Researcher: The target is a putative GntR family transcriptional regulator from Actinomycetes: MDIAIDPLSPVPIYQQIRDRVVEQIAVGRLSRGDALLSVRALATAFGINPATVAKAYEALRAEGFVGANAKSGTFVAGDRDTLRVDADQTAEWRARLTTLLAEGRAKGISPADLTRACSDAIKAFDADPAVVKE

The starting nanobody, numbered sequentially along its chain, is: EVQLLESGGGEVQPGGSLRLSCAASGFTFSSYFMSWYRQAPGKQREWVSTITDVGVPFYAESVKGRFTISRDNAKNTLYLQMSSLRAEDTAVYYCAKVNSFGISPRSNRDSWGQGTLVTVKP

Modelled complex:
Amino acid sequence: MDIAIDPLSPVPIYQQIRDRVVEQIAVGRLSRGDALLSVRALATAFGINPATVAKAYEALRAEGFVGANAKSGTFVAGDRDTLRVDADQTAEWRARLTTLLAEGRAKGISPADLTRACSDAIKAFDADPAVVKE
Amino acid sequence: EVQLLESGGGEVQPGGSLRLSCAASGFTFSSYFMSWYRQAPGKQREWVSTITDVGVPFYAESVKGRFTISRDNAKNTLYLQMSSLRAEDTAVYYCAKVNSFGISPRSNRDSWGQGTLVTVKP
Repeated sequence: MDIAIDPLSPVPIYQQIRDRVVEQIAVGRLSRGDALLSVRALATAFGINPATVAKAYEALRAEGFVGANAKSGTFVAGDRDTLRVDADQTAEWRARLTTLLAEGRAKGISPADLTRACSDAIKAFDADPAVVKE
Repeated sequence: EVQLLESGGGEVQPGGSLRLSCAASGFTFSSYFMSWYRQAPGKQREWVSTITDVGVPFYAESVKGRFTISRDNAKNTLYLQMSSLRAEDTAVYYCAKVNSFGISPRSNRDSWGQGTLVTVKP
């Protein structure tokens, strides 16, 4: 299921929802202008408090991925084709990436396996069969 | 390969009822949310209804109270019971496997079947 969450995970549910939306934008399944499932619909589907879904959508809005208005509800406001990062945002992102890779290295993942994991993840962004290819 | 085959369309009078079916194969049907979309002549395809993997339904405002989405996971079949039909419900109806948080037709770019035509006479 492409929109699953794990309530037993130590990762907060709102973070899981935010992460899944970001991943779907990265692979091209969500594009600017796409309407999203409502806060109420997702809260009911996942059996969780609507405030938790609202928190996830607010995080996505703050990052430029999602917009909302009274008429249209919640929609994708920015995607991989329309968002751009500045130098400060790039530096912040690189610092987080470095720390994540350092965690893996410190836990014994080899440099070759770290490289392979990154390569596989990047390749997956263009391999999604649900996305129409040119 | 995902395959979706819609059936059950036809002509009805206003106020009439129809039951649409969608036979699904090529994926684990019970693990996915499923949706109905429709496309009226000269218009963009629009979302009608979604049902979760555990059977919780959601509807577009224009059909709420008149349409009922359901599923039979043992038969890999999605249904749409339509009642109190109106002329504006005339459209080709498509079922779709949900692959994203989006309800726009672009957000569900998997295989679409041929659809099933529902005509509500004026």

Modeller: All structures and effects on binding here come from computation, not measurement.

Researcher: What does D53L, in the binder's CDR2, do?

Modeller: It ranks worse than the starting design, our incumbent. The change replaces a negative charge with a hydrophobic side chain, but neither design has a reliable position on the target, so contacts cannot explain the result.

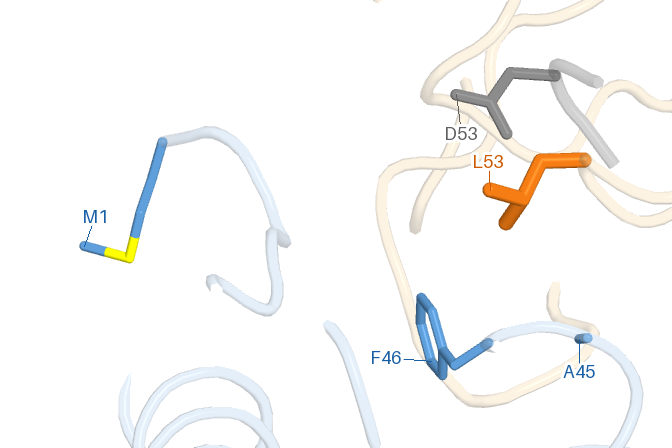
D53L is shown near target Met1, Ala45 and Phe46, with the old side chain gray, the new one orange and target residues blue. Only one of the repeated predictions is pictured each time, with dashes for its possible hydrogen bonds; the text follows the consensus of the predictions, so the two can differ.

Researcher: And I103A, in CDR3?

Modeller: That mutant scores below the incumbent. Alanine removes most of a branched hydrophobic side chain, though the binding mode is too uncertain to say what it touched.

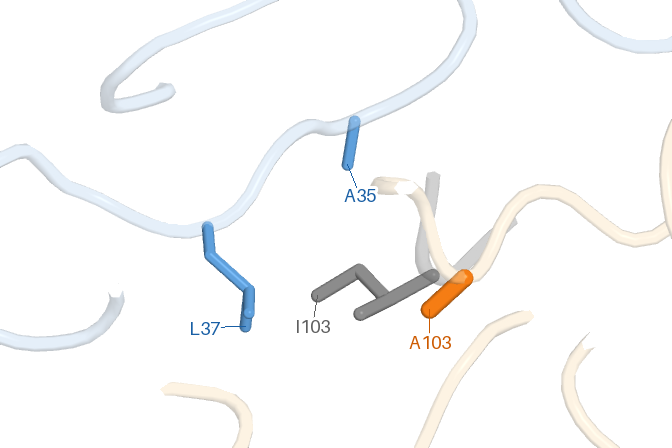
I103A is shown beside target Ala35 and Leu37.

Researcher: What about R106T, further along that loop?

Modeller: It is predicted to be deleterious. A long, positive side chain becomes short and neutral, with no dependable contacts to compare.

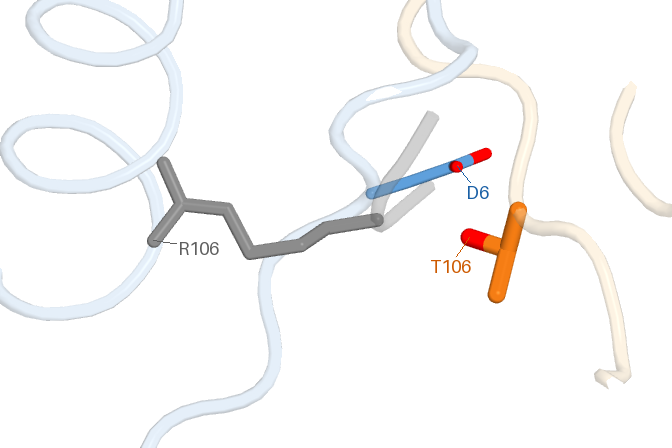
R106T is shown near target Asp6, with the old binder laid onto the new pose.

Researcher: How does S104N fare, also in CDR3?

Modeller: It ranks worse. Asparagine keeps the position polar while adding bulk, and the binder's placement stays unresolved.

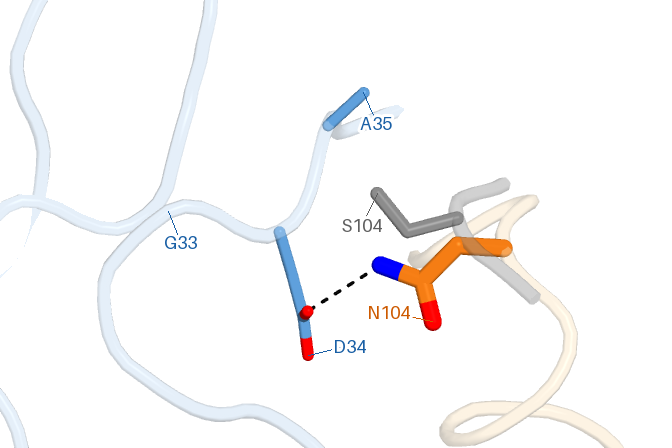
S104N is shown with target Gly33, Asp34 and Ala35.

Researcher: Suppose F33W in CDR1 is combined with D53L.

Modeller: The pair is predicted to impair binding. There is no trustworthy interface to inspect, and since D53L also ranks worse alone, this says little about the larger ring at position 33.

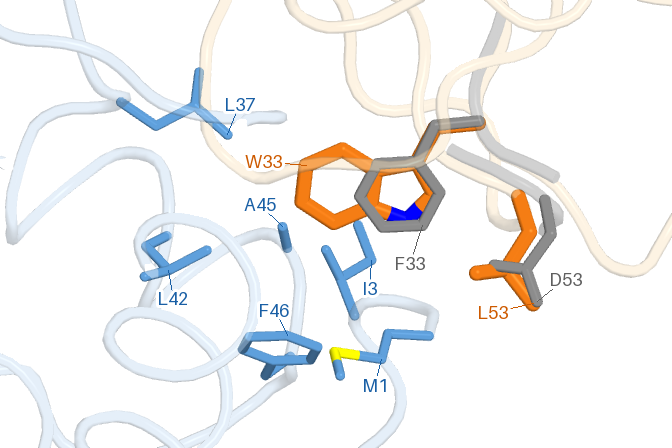
F33W and D53L are shown with target Met1, Ile3, Leu37, Leu42, Ala45 and Phe46.

Researcher: What happens with V98L, at the base of CDR3?

Modeller: It scores below the incumbent. Leucine lengthens a hydrophobic side chain by one carbon, but the docking is uncertain and the cause unknown.

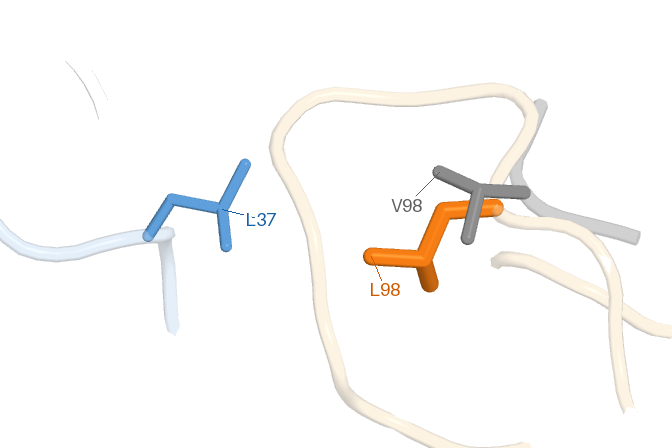
V98L is shown near target Leu37.

Researcher: And N99L with S107R, both in CDR3?

Modeller: Together they are predicted to be deleterious. Two small polar residues become one hydrophobic and one positive, and with no settled pose I cannot separate their effects.

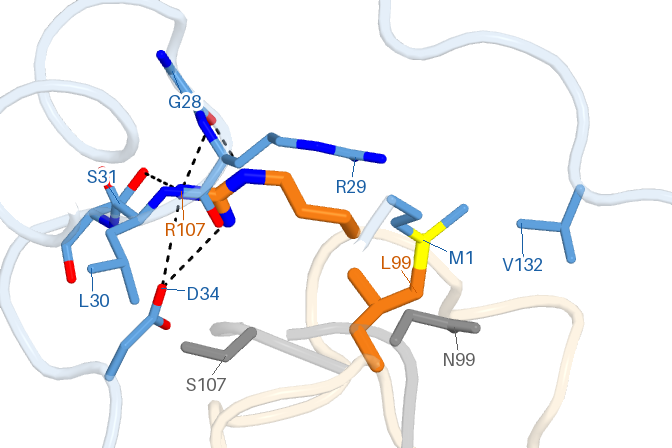
N99L and S107R are shown near target residues including Arg29, Leu30 and Asp34, with the old binder laid onto the new pose.

Researcher: What does S104A do?

Modeller: It ranks worse, so the starting design remains the incumbent. Both alanine and asparagine remove this CDR3 serine's hydroxyl, which may therefore matter, although these models offer no reliable partner for it.

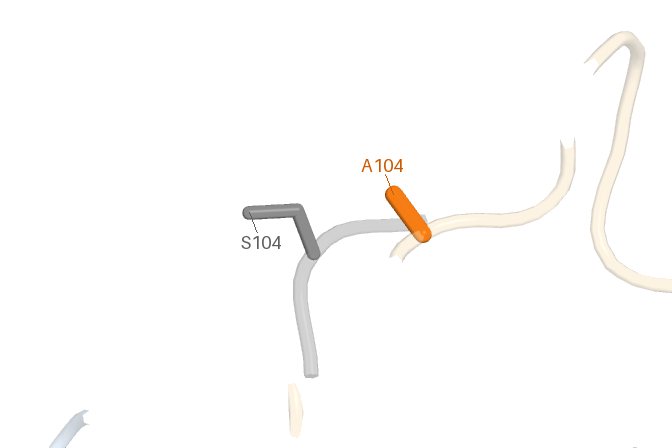
S104A is shown with the old binder laid onto the new pose and no target residue close enough to draw.

Researcher: How about V54K, in CDR2?

Modeller: It is predicted to improve binding and becomes the incumbent. The binder now has a defined position on the target, yet its Lys54 makes no consistent contact there. A charged side chain may suit an exposed site better than valine, but the contacts do not explain the gain.

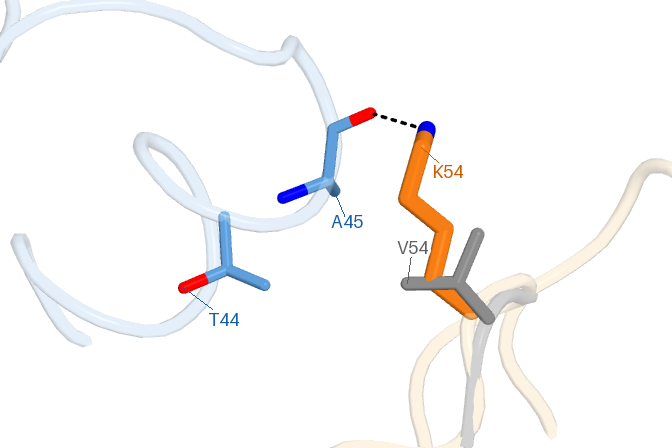
V54K is shown near target Thr44 and Ala45, with the old binder laid onto the new pose.

Researcher: With Lys54 carried forward, what does I103A do?

Modeller: It scores far below the incumbent. Binder Ile103 forms a backbone-to-backbone hydrogen bond with target Ala35 and rests against Ala35 and Leu37. With alanine, the pose becomes uncertain again. Alanine could make the same backbone bond, so I infer that isoleucine's hydrophobic bulk holds this stretch of CDR3 against the target loop.

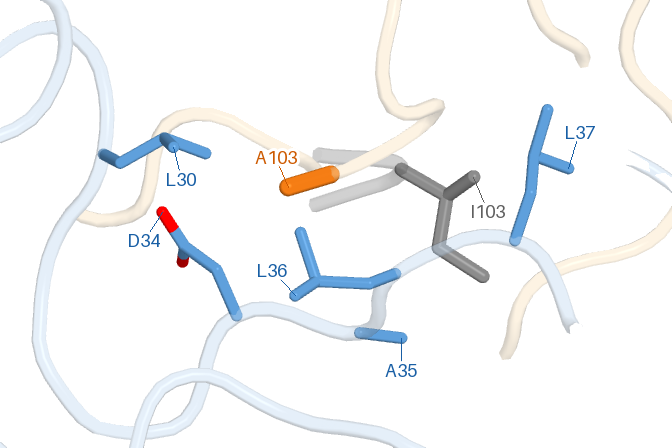
I103A is shown with target Leu30, Asp34, Ala35, Leu36 and Leu37.

Researcher: What about V56T in CDR2 together with N108R in CDR3?

Modeller: They are predicted to destabilize the complex greatly. In the incumbent, binder Val56 only grazes target Thr44, and binder Asn108 has no lasting partner. The mutant cannot be placed reliably. Added polarity at 56 or added size and charge at 108 could be responsible, but such sparse contacts do not account for so large a drop.

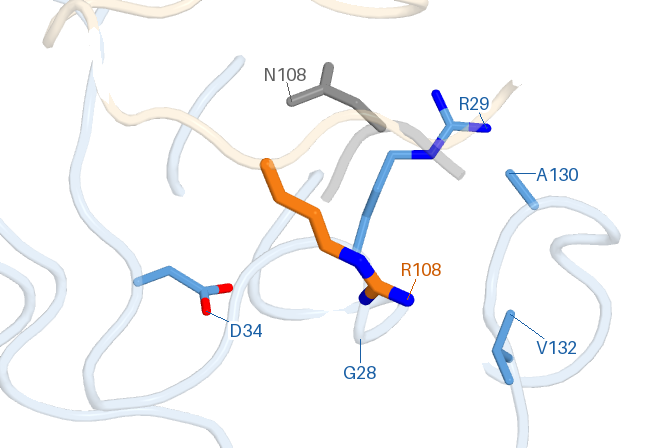
N108R is shown near target Gly28, Arg29, Asp34, Ala130 and Val132, with the mutant laid onto the earlier design's pose.

Researcher: And F33W as a single change to the incumbent?

Modeller: It is predicted to be beneficial, and is kept alongside Lys54. In CDR1, Phe33 contacts target Ile3 and Ala45. Tryptophan retains those and also reaches Leu42 and Phe46 on a target helix, so its broader ring probably covers this hydrophobic patch more fully. Elsewhere, binder Ser100 gains contact with target Gln24, while binder Phe101 loses target Ile17. The earlier mutant with tryptophan carried Leu53 and lacked Lys54, and either difference could explain its poorer rank.

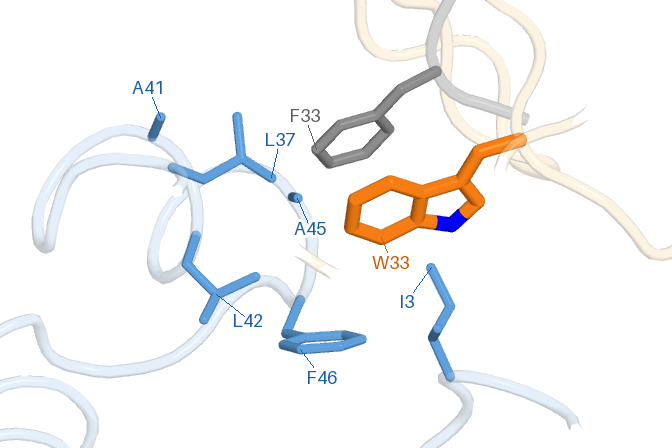
F33W is shown with target Ile3, Leu37, Ala41, Leu42, Ala45 and Phe46.

Researcher: What comes of F58V in CDR2 with G102A in CDR3?

Modeller: This mutant ranks far better, and both changes join the incumbent. Binder Phe58 lies against Ala41 and Ala45 of the target helix, and the smaller valine touches Thr44 as well. Binder Gly102 only skims target Leu30, Ala35 and Leu36, whereas alanine sits against Asp34. Nearby, binder Ile103 gains packing with target Leu36 and binder Ser104 gains a hydrogen bond to Asp34, although binder Ser100 loses Gln24.

Valine may fit the helix surface more closely, and alanine, being less flexible than glycine, may steady CDR3. Neither change appears alone, so the credit belongs to the pair.

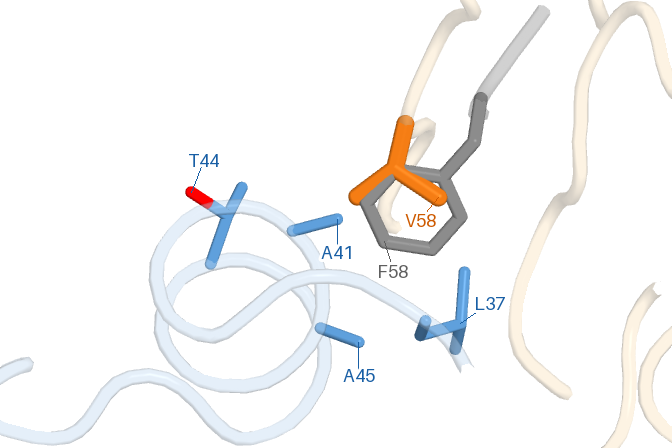
F58V is shown with target Leu37, Ala41, Thr44 and Ala45.

Researcher: How does S104T compare with that incumbent?

Modeller: It is predicted to be neutral, so serine stays. Binder Ser104 hydrogen-bonds to target Asp34 and touches both Asp34 and Ala35. Threonine still touches Asp34 but bonds to the backbone of Ala35 instead. One hydrogen bond seems to substitute for another. That fits a preference for a hydroxyl here, though alanine and asparagine were compared only in the starting design.

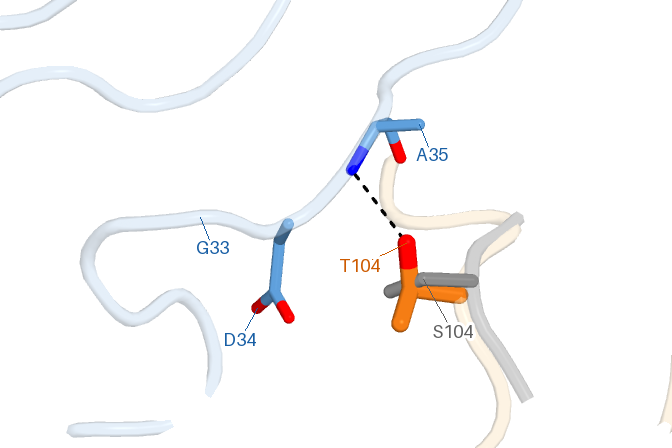
S104T is shown with target Gly33, Asp34 and Ala35.

Researcher: What about F101T, in CDR3?

Modeller: It is predicted to impair binding severely. Binder Phe101 nestles among target Ile3, Arg20, Val21, Gln24, Leu42 and Phe46, while its backbone hydrogen-bonds to Gln24 and to the backbone of Leu37. Threonine keeps only the Ile3 contact, and binder Trp33 also loses target Leu42. A short, polar side chain probably cannot fill this largely hydrophobic site or keep the backbone positioned for those bonds.

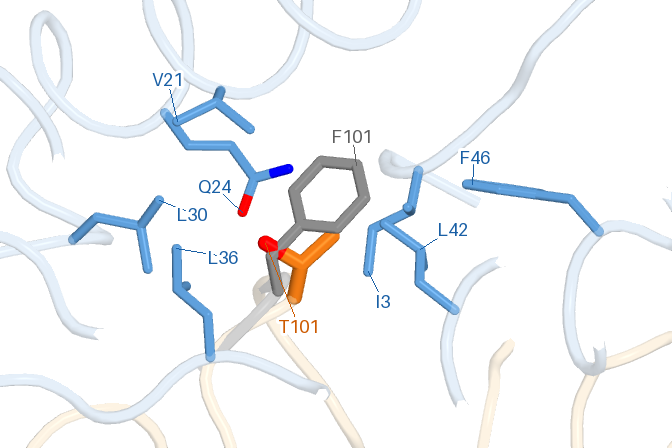
F101T is shown with target Ile3, Val21, Gln24, Leu30, Leu36, Leu42 and Phe46.

Researcher: And N99L with F101L, in the same loop?

Modeller: That mutant ranks about the same, and the incumbent stands. Binder Leu99 touches target Ala130 as asparagine does, but loses the hydrogen bond from its backbone to target Arg29. Binder Leu101 packs against only target Ile3 and Leu42, yet preserves the backbone bonds to Gln24 and Leu37. Binder Ser100 also regains Gln24.

Binder Trp33 loses Leu42 here too, so that loss alone is unlikely to explain the threonine result. Leucine may be large and hydrophobic enough to anchor the loop, although the two changes could be offsetting each other.

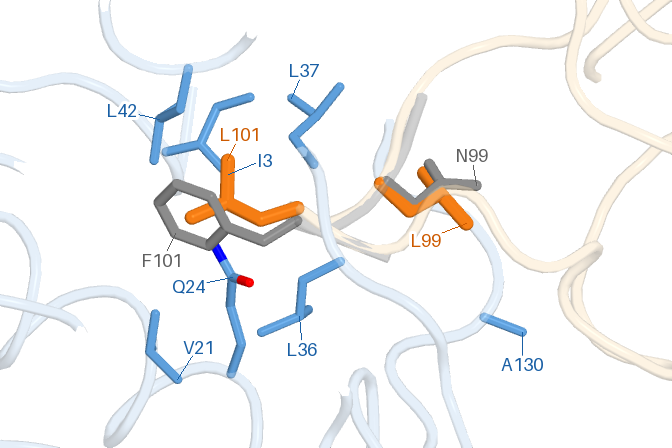
N99L and F101L are shown with target Ile3, Val21, Gln24, Leu36, Leu37, Leu42 and Ala130.

Researcher: Which design is best overall?

Modeller: The one carrying F33W, V54K, F58V and G102A, which ranks far better than the start and has a confidently predicted interface. Its sequence is: EVQLLESGGGEVQPGGSLRLSCAASGFTFSSYWMSWYRQAPGKQREWVSTITDKGVPVYAESVKGRFTISRDNAKNTLYLQMSSLRAEDTAVYYCAKVNSFAISPRSNRDSWGQGTLVTVKP

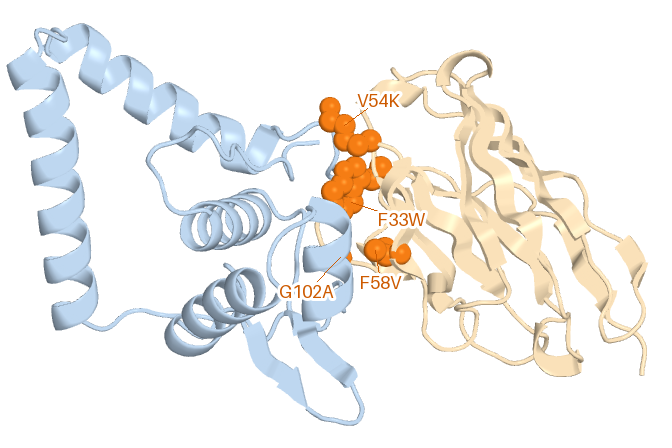
The whole final complex is shown with the target pale blue, the binder pale orange and the side chains that differ from the start as orange spheres.

Researcher: What does this target want from a binder?

Modeller: The predictions favor a CDR3 that pairs its backbone with target Ala35 and Leu37, supported by bulky hydrophobic side chains. That means isoleucine at binder position 103 and phenylalanine at 101, where leucine is tolerated at least alongside Leu99. Around target Asp34, they favor a small hydroxyl-bearing residue at 104 and arginine at 106, which forms a salt bridge with it in the best design.

On the target helix spanning Ala41 to Phe46, they favor broad aromatic cover from binder Trp33, with compact Thr52, Val56 and Val58 gathered around target Ala45. Binder Val58 is favored as a pair with Ala102, and Lys54 is favored despite having no steady partner. At the edges, binder Tyr32 meets target Met1, and framework Trp47 meets target Leu37.

The predictions argue most strongly against alanine at 103, threonine at 101 and combining V56T with N108R. D53L, V98L, R106T, N99L with S107R, and removing the hydroxyl at 104 are also disfavored, though only in a starting design whose placement is uncertain.